Q: What surface does this nanobody cover on its target, an archaeal transcriptional regulator of the AsnC family, or possibly one domain of it?

The target sequence is MRALCLITVKPGKVDTVVQILKKKRKIVKQVMVVTGRADISVLLQGGIDDINNMVIDFKKIKDIVTTETLIEVEVNLGW

The starting nanobody is DVQLQASGGGSVQAGGSLRLSCVASQNIYDALGLGWYRQVPGSQRERVALIFLGVPFYAGSVEGRFTISRDNAKNSIYLQMNNLKPEDSAVYYCRAAYDDDYWGQGTQVTVSS

Backbone model:
Amino acid sequence: MRALCLITVKPGKVDTVVQILKKKRKIVKQVMVVTGRADISVLLQGGIDDINNMVIDFKKIKDIVTTETLIEVEVNLGW
Amino acid sequence: DVQLQASGGGSVQAGGSLRLSCVASQNIYDALGLGWYRQVPGSQRERVALIFLGVPFYAGSVEGRFTISRDNAKNSIYLQMNNLKPEDSAVYYCRAAYDDDYWGQGTQVTVSS
Repeated sequence: MRALCLITVKPGKVDTVVQILKKKRKIVKQVMVVTGRADISVLLQGGIDDINNMVIDFKKIKDIVTTETLIEVEVNLGW
Repeated sequence: DVQLQASGGGSVQAGGSLRLSCVASQNIYDALGLGWYRQVPGSQRERVALIFLGVPFYAGSVEGRFTISRDNAKNSIYLQMNNLKPEDSAVYYCRAAYDDDYWGQGTQVTVSS
């Protein structure tokens, strides 16, 4: 399954955090530096246990201020 | 630190039911994940049920038989286990995930044929 994690970081710390996130290759599939409400957008892919554990790990990274996680759910629109 | 106290385990015959309870020492409303895991000796701990961001996820082997629930007012997480089978025998651990990961001490479930 997939999840999208929106991350804000301390001023001047985007590059530092991006490098840490890119090392987590098993679960972190894409890291994008973005504008708007967040500084970094992270695509996570794996089992729900691996995603849950990864989001907890993100909260432990010193230079991360906030995280917001969006999980992919299957929607049957009945078309 | 969050402390989790698990209870409700015991011995039951196949086809029976048990209800596990887990009381947290703090509010569970803001938890990222609330779950139940199980482990038999010599194996890795495996997910039984997890509420992650309000969505329940079950192991395929328990879907339709087990139900996870929560009571925010009592800071409690529950696992209703119906139609129990001998392969459900394990130590069951509750989990609460916030900025860190917290585990209960475990409660033994034994299902006899």

A: It covers a helical face running from target I48 to K60, plus the neighboring strand residues M1, T69 and I71. Much of this surface is hydrophobic, with polar N52 and N53, acidic D49, and basic K59 and K60 alongside. Numbering is sequential along each chain and follows no antibody scheme. Every structure here is predicted, and every binding outcome is computed from those structures rather than measured.

Q: Each trial alters the parent sequence, meaning the best binder so far, and is compared with it. What does L53->V in CDR2 do?

A: Predicted binding is stronger. Binder L53 rests against target T69 alone, whereas valine reaches both T69 and I71, and binder F52 also comes into contact with T69. The shorter, branched side chain probably lets the loop settle more closely against the strand. V53 enters the parent sequence.

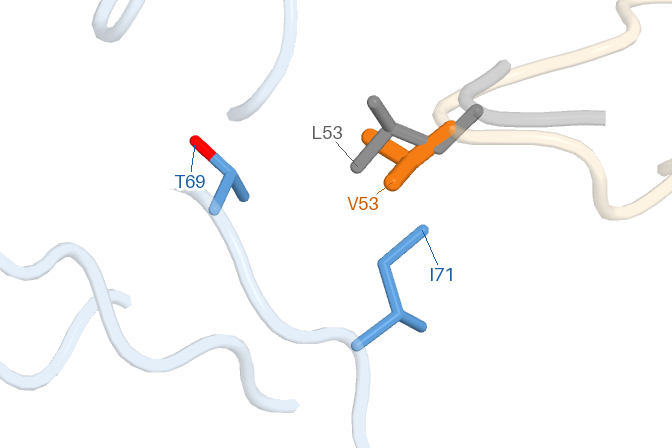
Binder L53->V beside target T69 and I71, with the old side chain gray, the new one orange and target residues blue. These views use one predicted model apiece and draw its polar contacts as dashes; the description keeps to bonds found in a majority of the models.

Q: What about F52->Y, next door in CDR2?

A: It is expected to hurt. Binder F52 nestles among target I48, I51, N52, T69 and I71, but with tyrosine no reliable binding arrangement emerges. The added hydroxyl may be too bulky or too polar for this largely hydrophobic pocket. F52 stays.

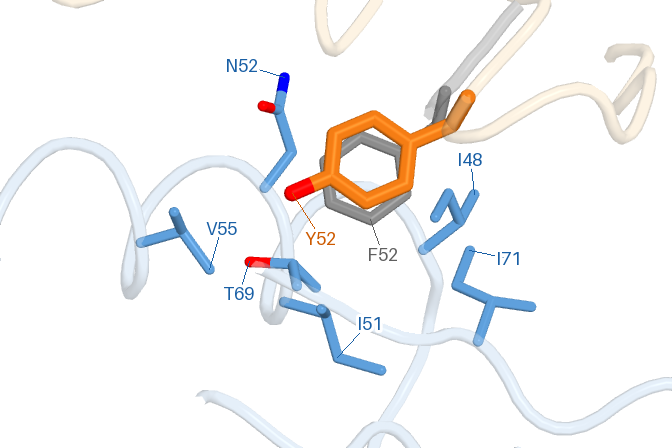
Binder F52->Y among target I48, I51, N52, V55, T69 and I71.

Q: How does L32->F in CDR1 fare?

A: It brings a large predicted gain. Leucine contacts only target V55, while phenylalanine spreads across V55, I56 and K59, and binder D101 now meets I56 too. Binder Y37 loses its hydrogen bond to target D49, and binder R47 its contact with target I48, but wider coverage of the helix seems to outweigh both. F32 is carried forward.

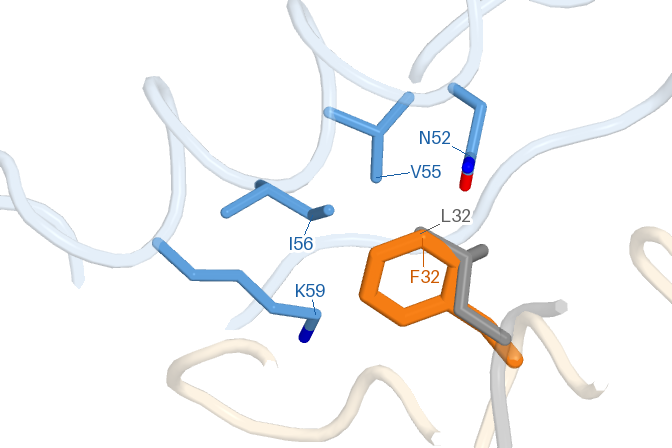
Binder L32->F with target N52, V55, I56 and K59.

Q: And F57->L in CDR2?

A: Predicted binding is much weaker. The ring of binder F57 lies against target M1, I48 and I71, and the leucine variant cannot be placed on the target with confidence. Leucine is still hydrophobic, but it may lack the breadth to span those residues. The parent sequence keeps F57.

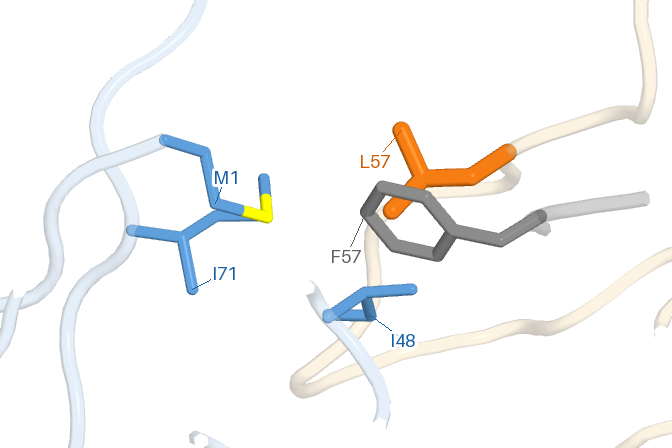
Binder F57->L near target M1, I48 and I71.

Q: What happens when L50->I and F52->W are combined in CDR2?

A: The pair is predicted to impair binding severely. In the parent sequence, binder L50 touches target I48 and N52, while F52 fills the adjacent pocket. The variant has no dependable modelled position. Tryptophan could crowd the pocket, or isoleucine's branching could fit poorly, and this trial cannot separate the two. Neither is kept.

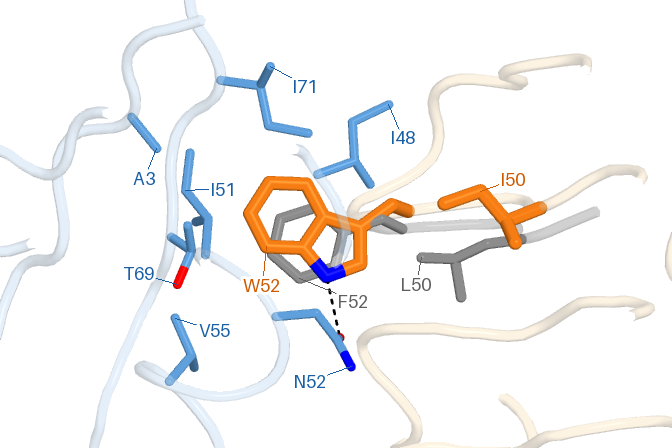
Binder L50->I and F52->W with target A3, I48, I51, N52, V55, T69 and I71.

Q: What does F52->L do on its own?

A: The result is a large predicted loss. The contacts of binder F52 with the target's helix and strand give way to an uncertain placement. Since tyrosine also falls short, the pocket appears to favor both phenylalanine's size and its wholly nonpolar ring. F52 remains.

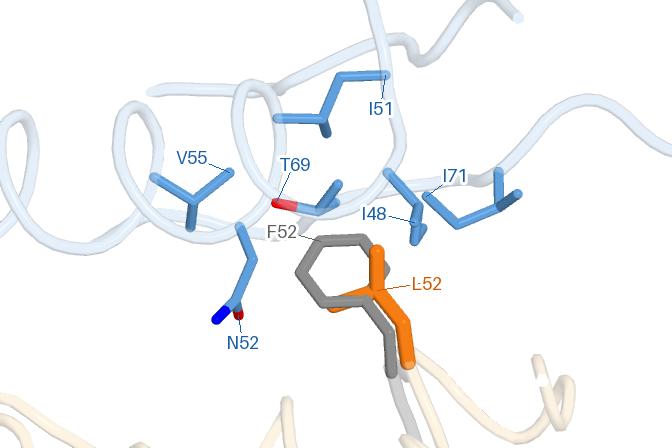
Binder F52->L amid target I48, I51, N52, V55, T69 and I71.

Q: Moving to CDR3, what comes of A97->S?

A: Predicted binding is about the same. Serine preserves alanine's contact with target I56 and adds a hydrogen bond to target N52. Binder F32 also meets N52, and binder R47 regains target I48. The new bond may only repay the cost of taking a hydroxyl out of water. The parent sequence retains A97.

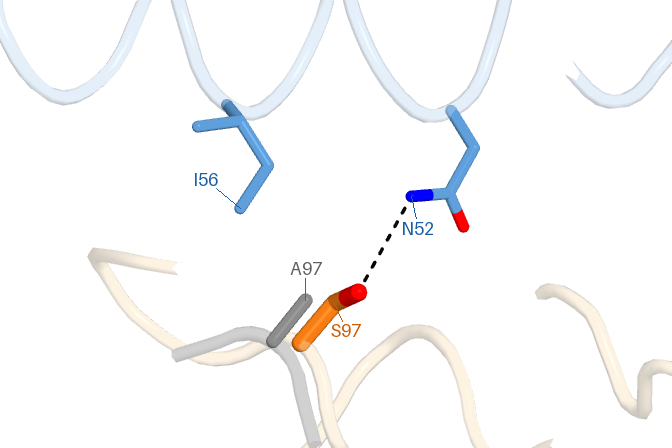
Binder A97->S next to target N52 and I56.

Q: How about Y98->D in the same loop?

A: This replacement is expected to help. Tyrosine and aspartate both merely graze target K59, so the contacts do not explain the result. A negative charge near the target's lysines could be favorable at a distance, though that is conjecture. D98 joins the parent sequence.

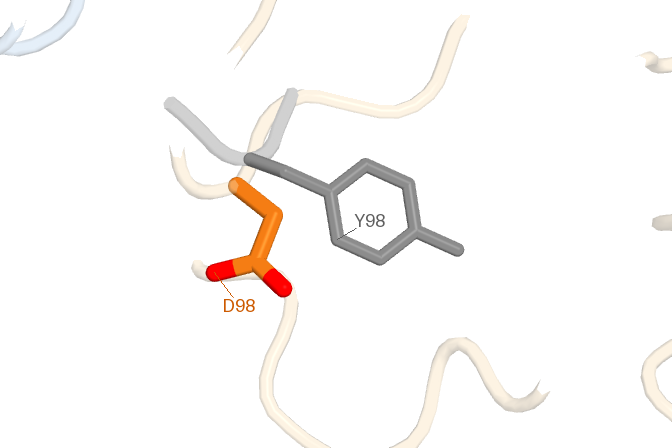
Binder Y98->D, with no target residue close enough to be drawn.

Q: What is the effect of P56->I in CDR2?

A: Predicted binding is essentially unchanged. Neither proline nor isoleucine makes lasting contact with the target, so the extra hydrophobic surface apparently goes unused. P56 stays in the binder.

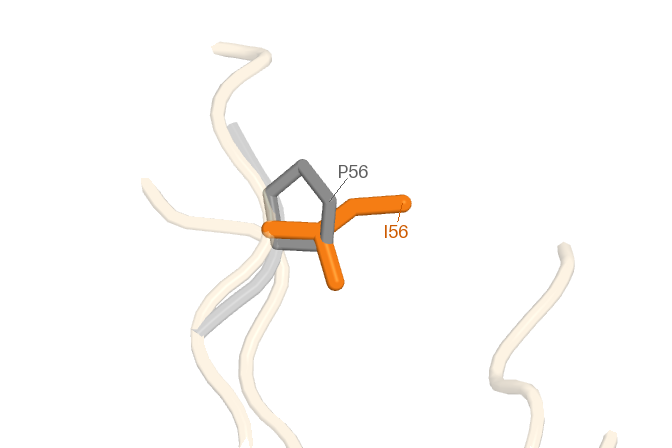
Binder P56->I, with no target residue near enough to appear.

Q: And F32->L in CDR1?

A: It is expected to hurt considerably. Leucine holds on to target V55 but gives up I56 and K59, and binder D101 loses I56 as well. This mirrors the earlier replacement at this position, supporting the idea that the ring's wider reach matters. F32 is retained.

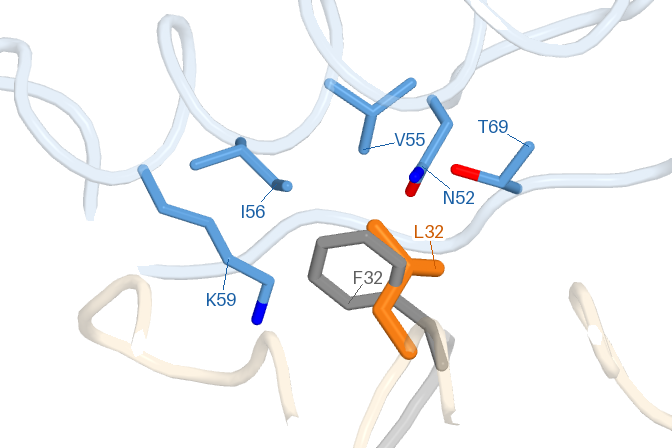
Binder F32->L with target N52, V55, I56, K59 and T69.

Q: What does D101->Q do in CDR3?

A: Predicted binding is weaker. Glutamine lies against target I56 just as aspartate does, but the salt bridge from binder D99 to target K59 disappears. The replacement also removes a negative charge near the basic end of the helix, which may account for the loss. D101 remains.

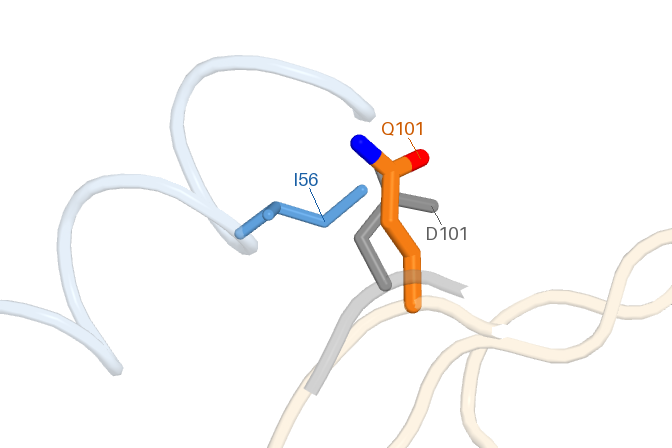
Binder D101->Q beside target I56.

Q: How do G33->H in CDR1 and V53->Y in CDR2 fare together?

A: They give a large predicted loss. Binder G33 scarcely reaches target N52, whereas histidine presses against it and forms a hydrogen bond. Tyrosine keeps target T69 but loses I71, and binder V55 also loses that isoleucine. Poorer packing on the strand is a plausible cause, although either larger side chain could be responsible. Both are discarded.

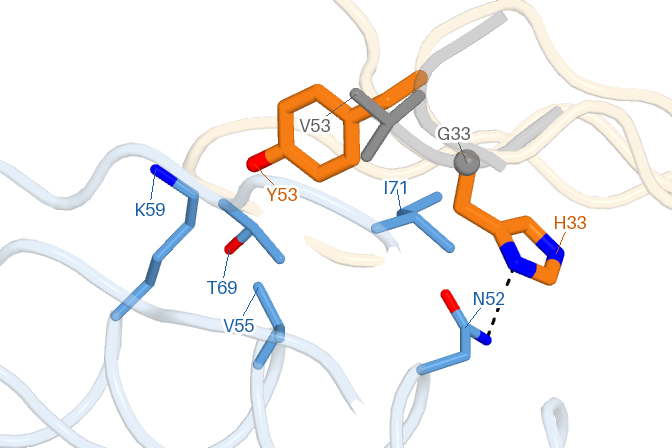
Binder G33->H and V53->Y with target N52, V55, K59, T69 and I71.

Q: What about F52->I in CDR2?

A: It is predicted to impair binding greatly. Where binder F52 links target I48, I51 and N52 with T69 and I71, isoleucine leaves the complex without a trustworthy arrangement. As with leucine, hydrophobicity alone seems an inadequate substitute for the flat ring. The parent sequence is unaltered.

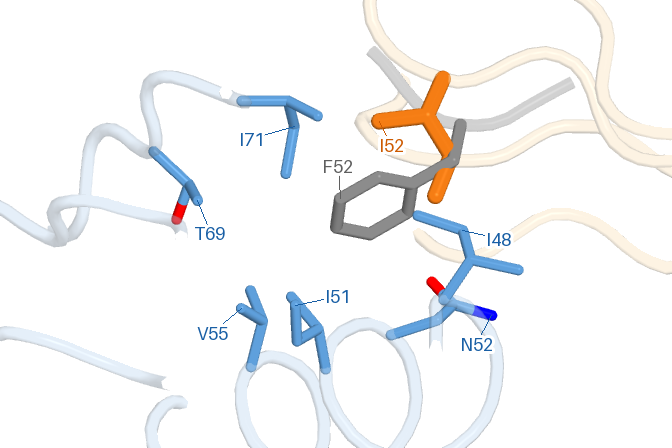
Binder F52->I among target I48, I51, N52, V55, T69 and I71.

Q: What follows from D99->S in CDR3?

A: There is no appreciable change in predicted binding. Aspartate forms a salt bridge with target K59, while serine only brushes it. The bridge therefore seems to contribute little, perhaps because water competes for both charges, and its disappearance is unlikely to explain the D101->Q result by itself. D99 stays.

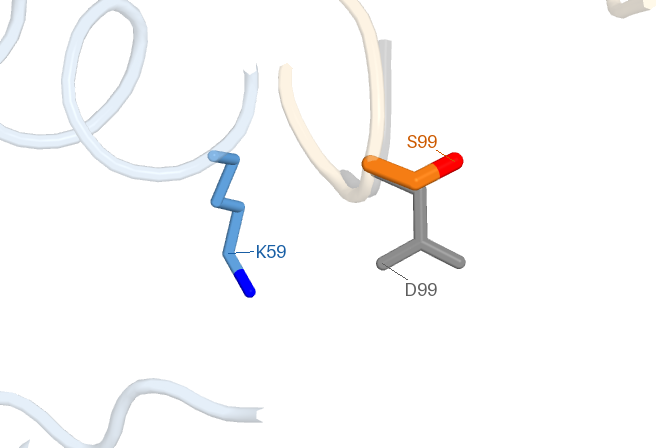
Binder D99->S near target K59.

Q: What do G33->S in CDR1 and D98->E in CDR3 do as a pair?

A: They are predicted to improve binding. Serine turns glycine's marginal contact with target N52 into a hydrogen bond, while glutamate, like aspartate, hardly reaches target K59. A small hydroxyl may supply that bond without histidine's bulk, but neither replacement is tested alone, so the credit cannot be assigned. Both enter the parent sequence.

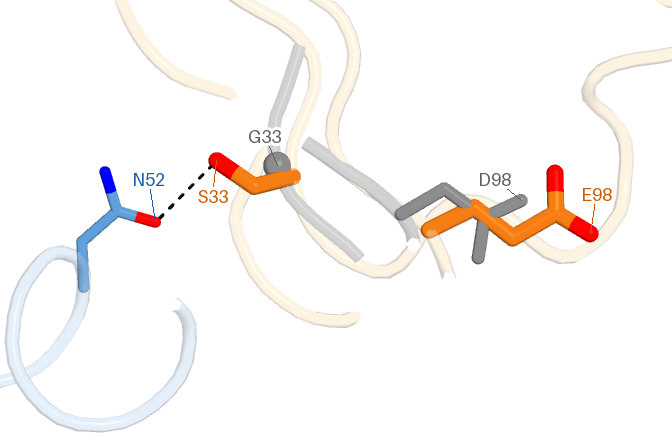
Binder G33->S and D98->E, with target N52.

Q: And S33->E in CDR1 with F52->Y in CDR2?

A: Predicted binding is far weaker. The parent sequence has binder S33 bonded to target N52 and F52 seated in its pocket, but the variant finds no convincing placement. Tyrosine alone already has that effect in an earlier parent sequence, so glutamate's share is unclear. Neither is adopted.

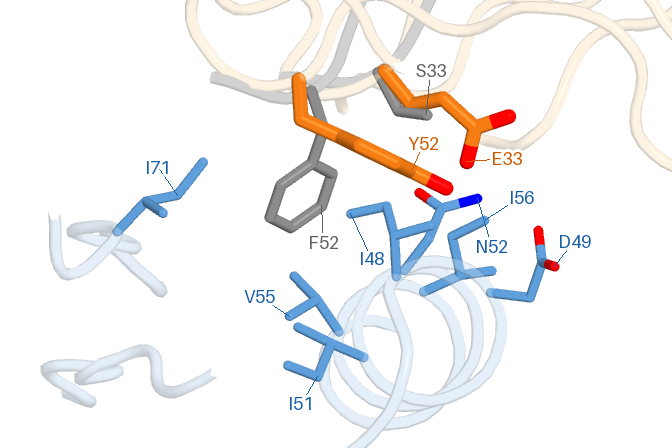
Binder S33->E and F52->Y, laid onto the earlier design's pose, with target I48, D49, I51, N52, V55, I56 and I71.

Q: How does D101->E in CDR3 turn out?

A: Predicted binding holds about level. Glutamate maintains the contact with target I56 and adds a salt bridge to target K60, without evident benefit. Given the loss with glutamine, negative charge here may matter more than any particular pairing. D101 is kept.

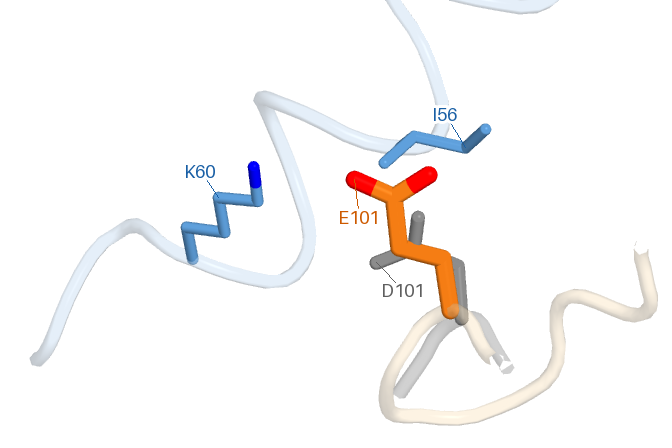
Binder D101->E with target I56 and K60.

Q: Which design is best overall?

A: It is the one carrying L32->F, G33->S, L53->V and Y98->E, the last by way of aspartate. Its predicted binding is much stronger than the starting nanobody's, and its interface is modelled with confidence.

Its sequence is DVQLQASGGGSVQAGGSLRLSCVASQNIYDAFSLGWYRQVPGSQRERVALIFVGVPFYAGSVEGRFTISRDNAKNSIYLQMNNLKPEDSAVYYCRAAEDDDYWGQGTQVTVSS

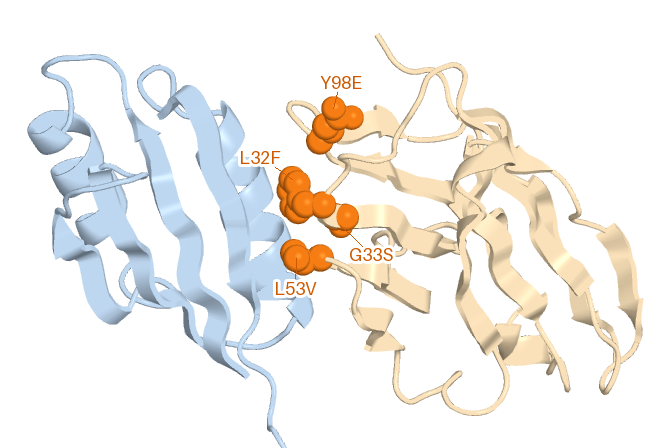
The whole final complex, with the target pale blue, the binder pale orange and the side chains that differ from the start as orange spheres.

Q: What does this target want from a binder?

A: The predictions favor well-fitted hydrophobic side chains, above all three phenylalanines. Binder F52 fills the pocket between helix and strand, F57 covers target M1, I48 and I71, and F32 spans target V55, I56 and K59. Compact valine suits binder position 53, against target T69 and I71. Binder L50, V55 and A97 complete the packing.

Among polar contacts, the favored design has binder S33 and Y37 hydrogen bonding to target N52, and binder R47 forming a salt bridge with target D49, though their individual worth is not isolated. The predictions also favor acidic side chains at binder positions 98 and 101, while 56 and 99 tolerate the replacements tried.

They argue against leucine in place of any of the three phenylalanines, tyrosine or isoleucine at 52, and neutral glutamine at 101. Tryptophan at 52 and bulkier residues at 33 or 53 fare poorly too, but are seen only in pairs. An extra hydrogen bond or salt bridge need not bring a predicted gain, and is a poor reason to disturb the hydrophobic packing.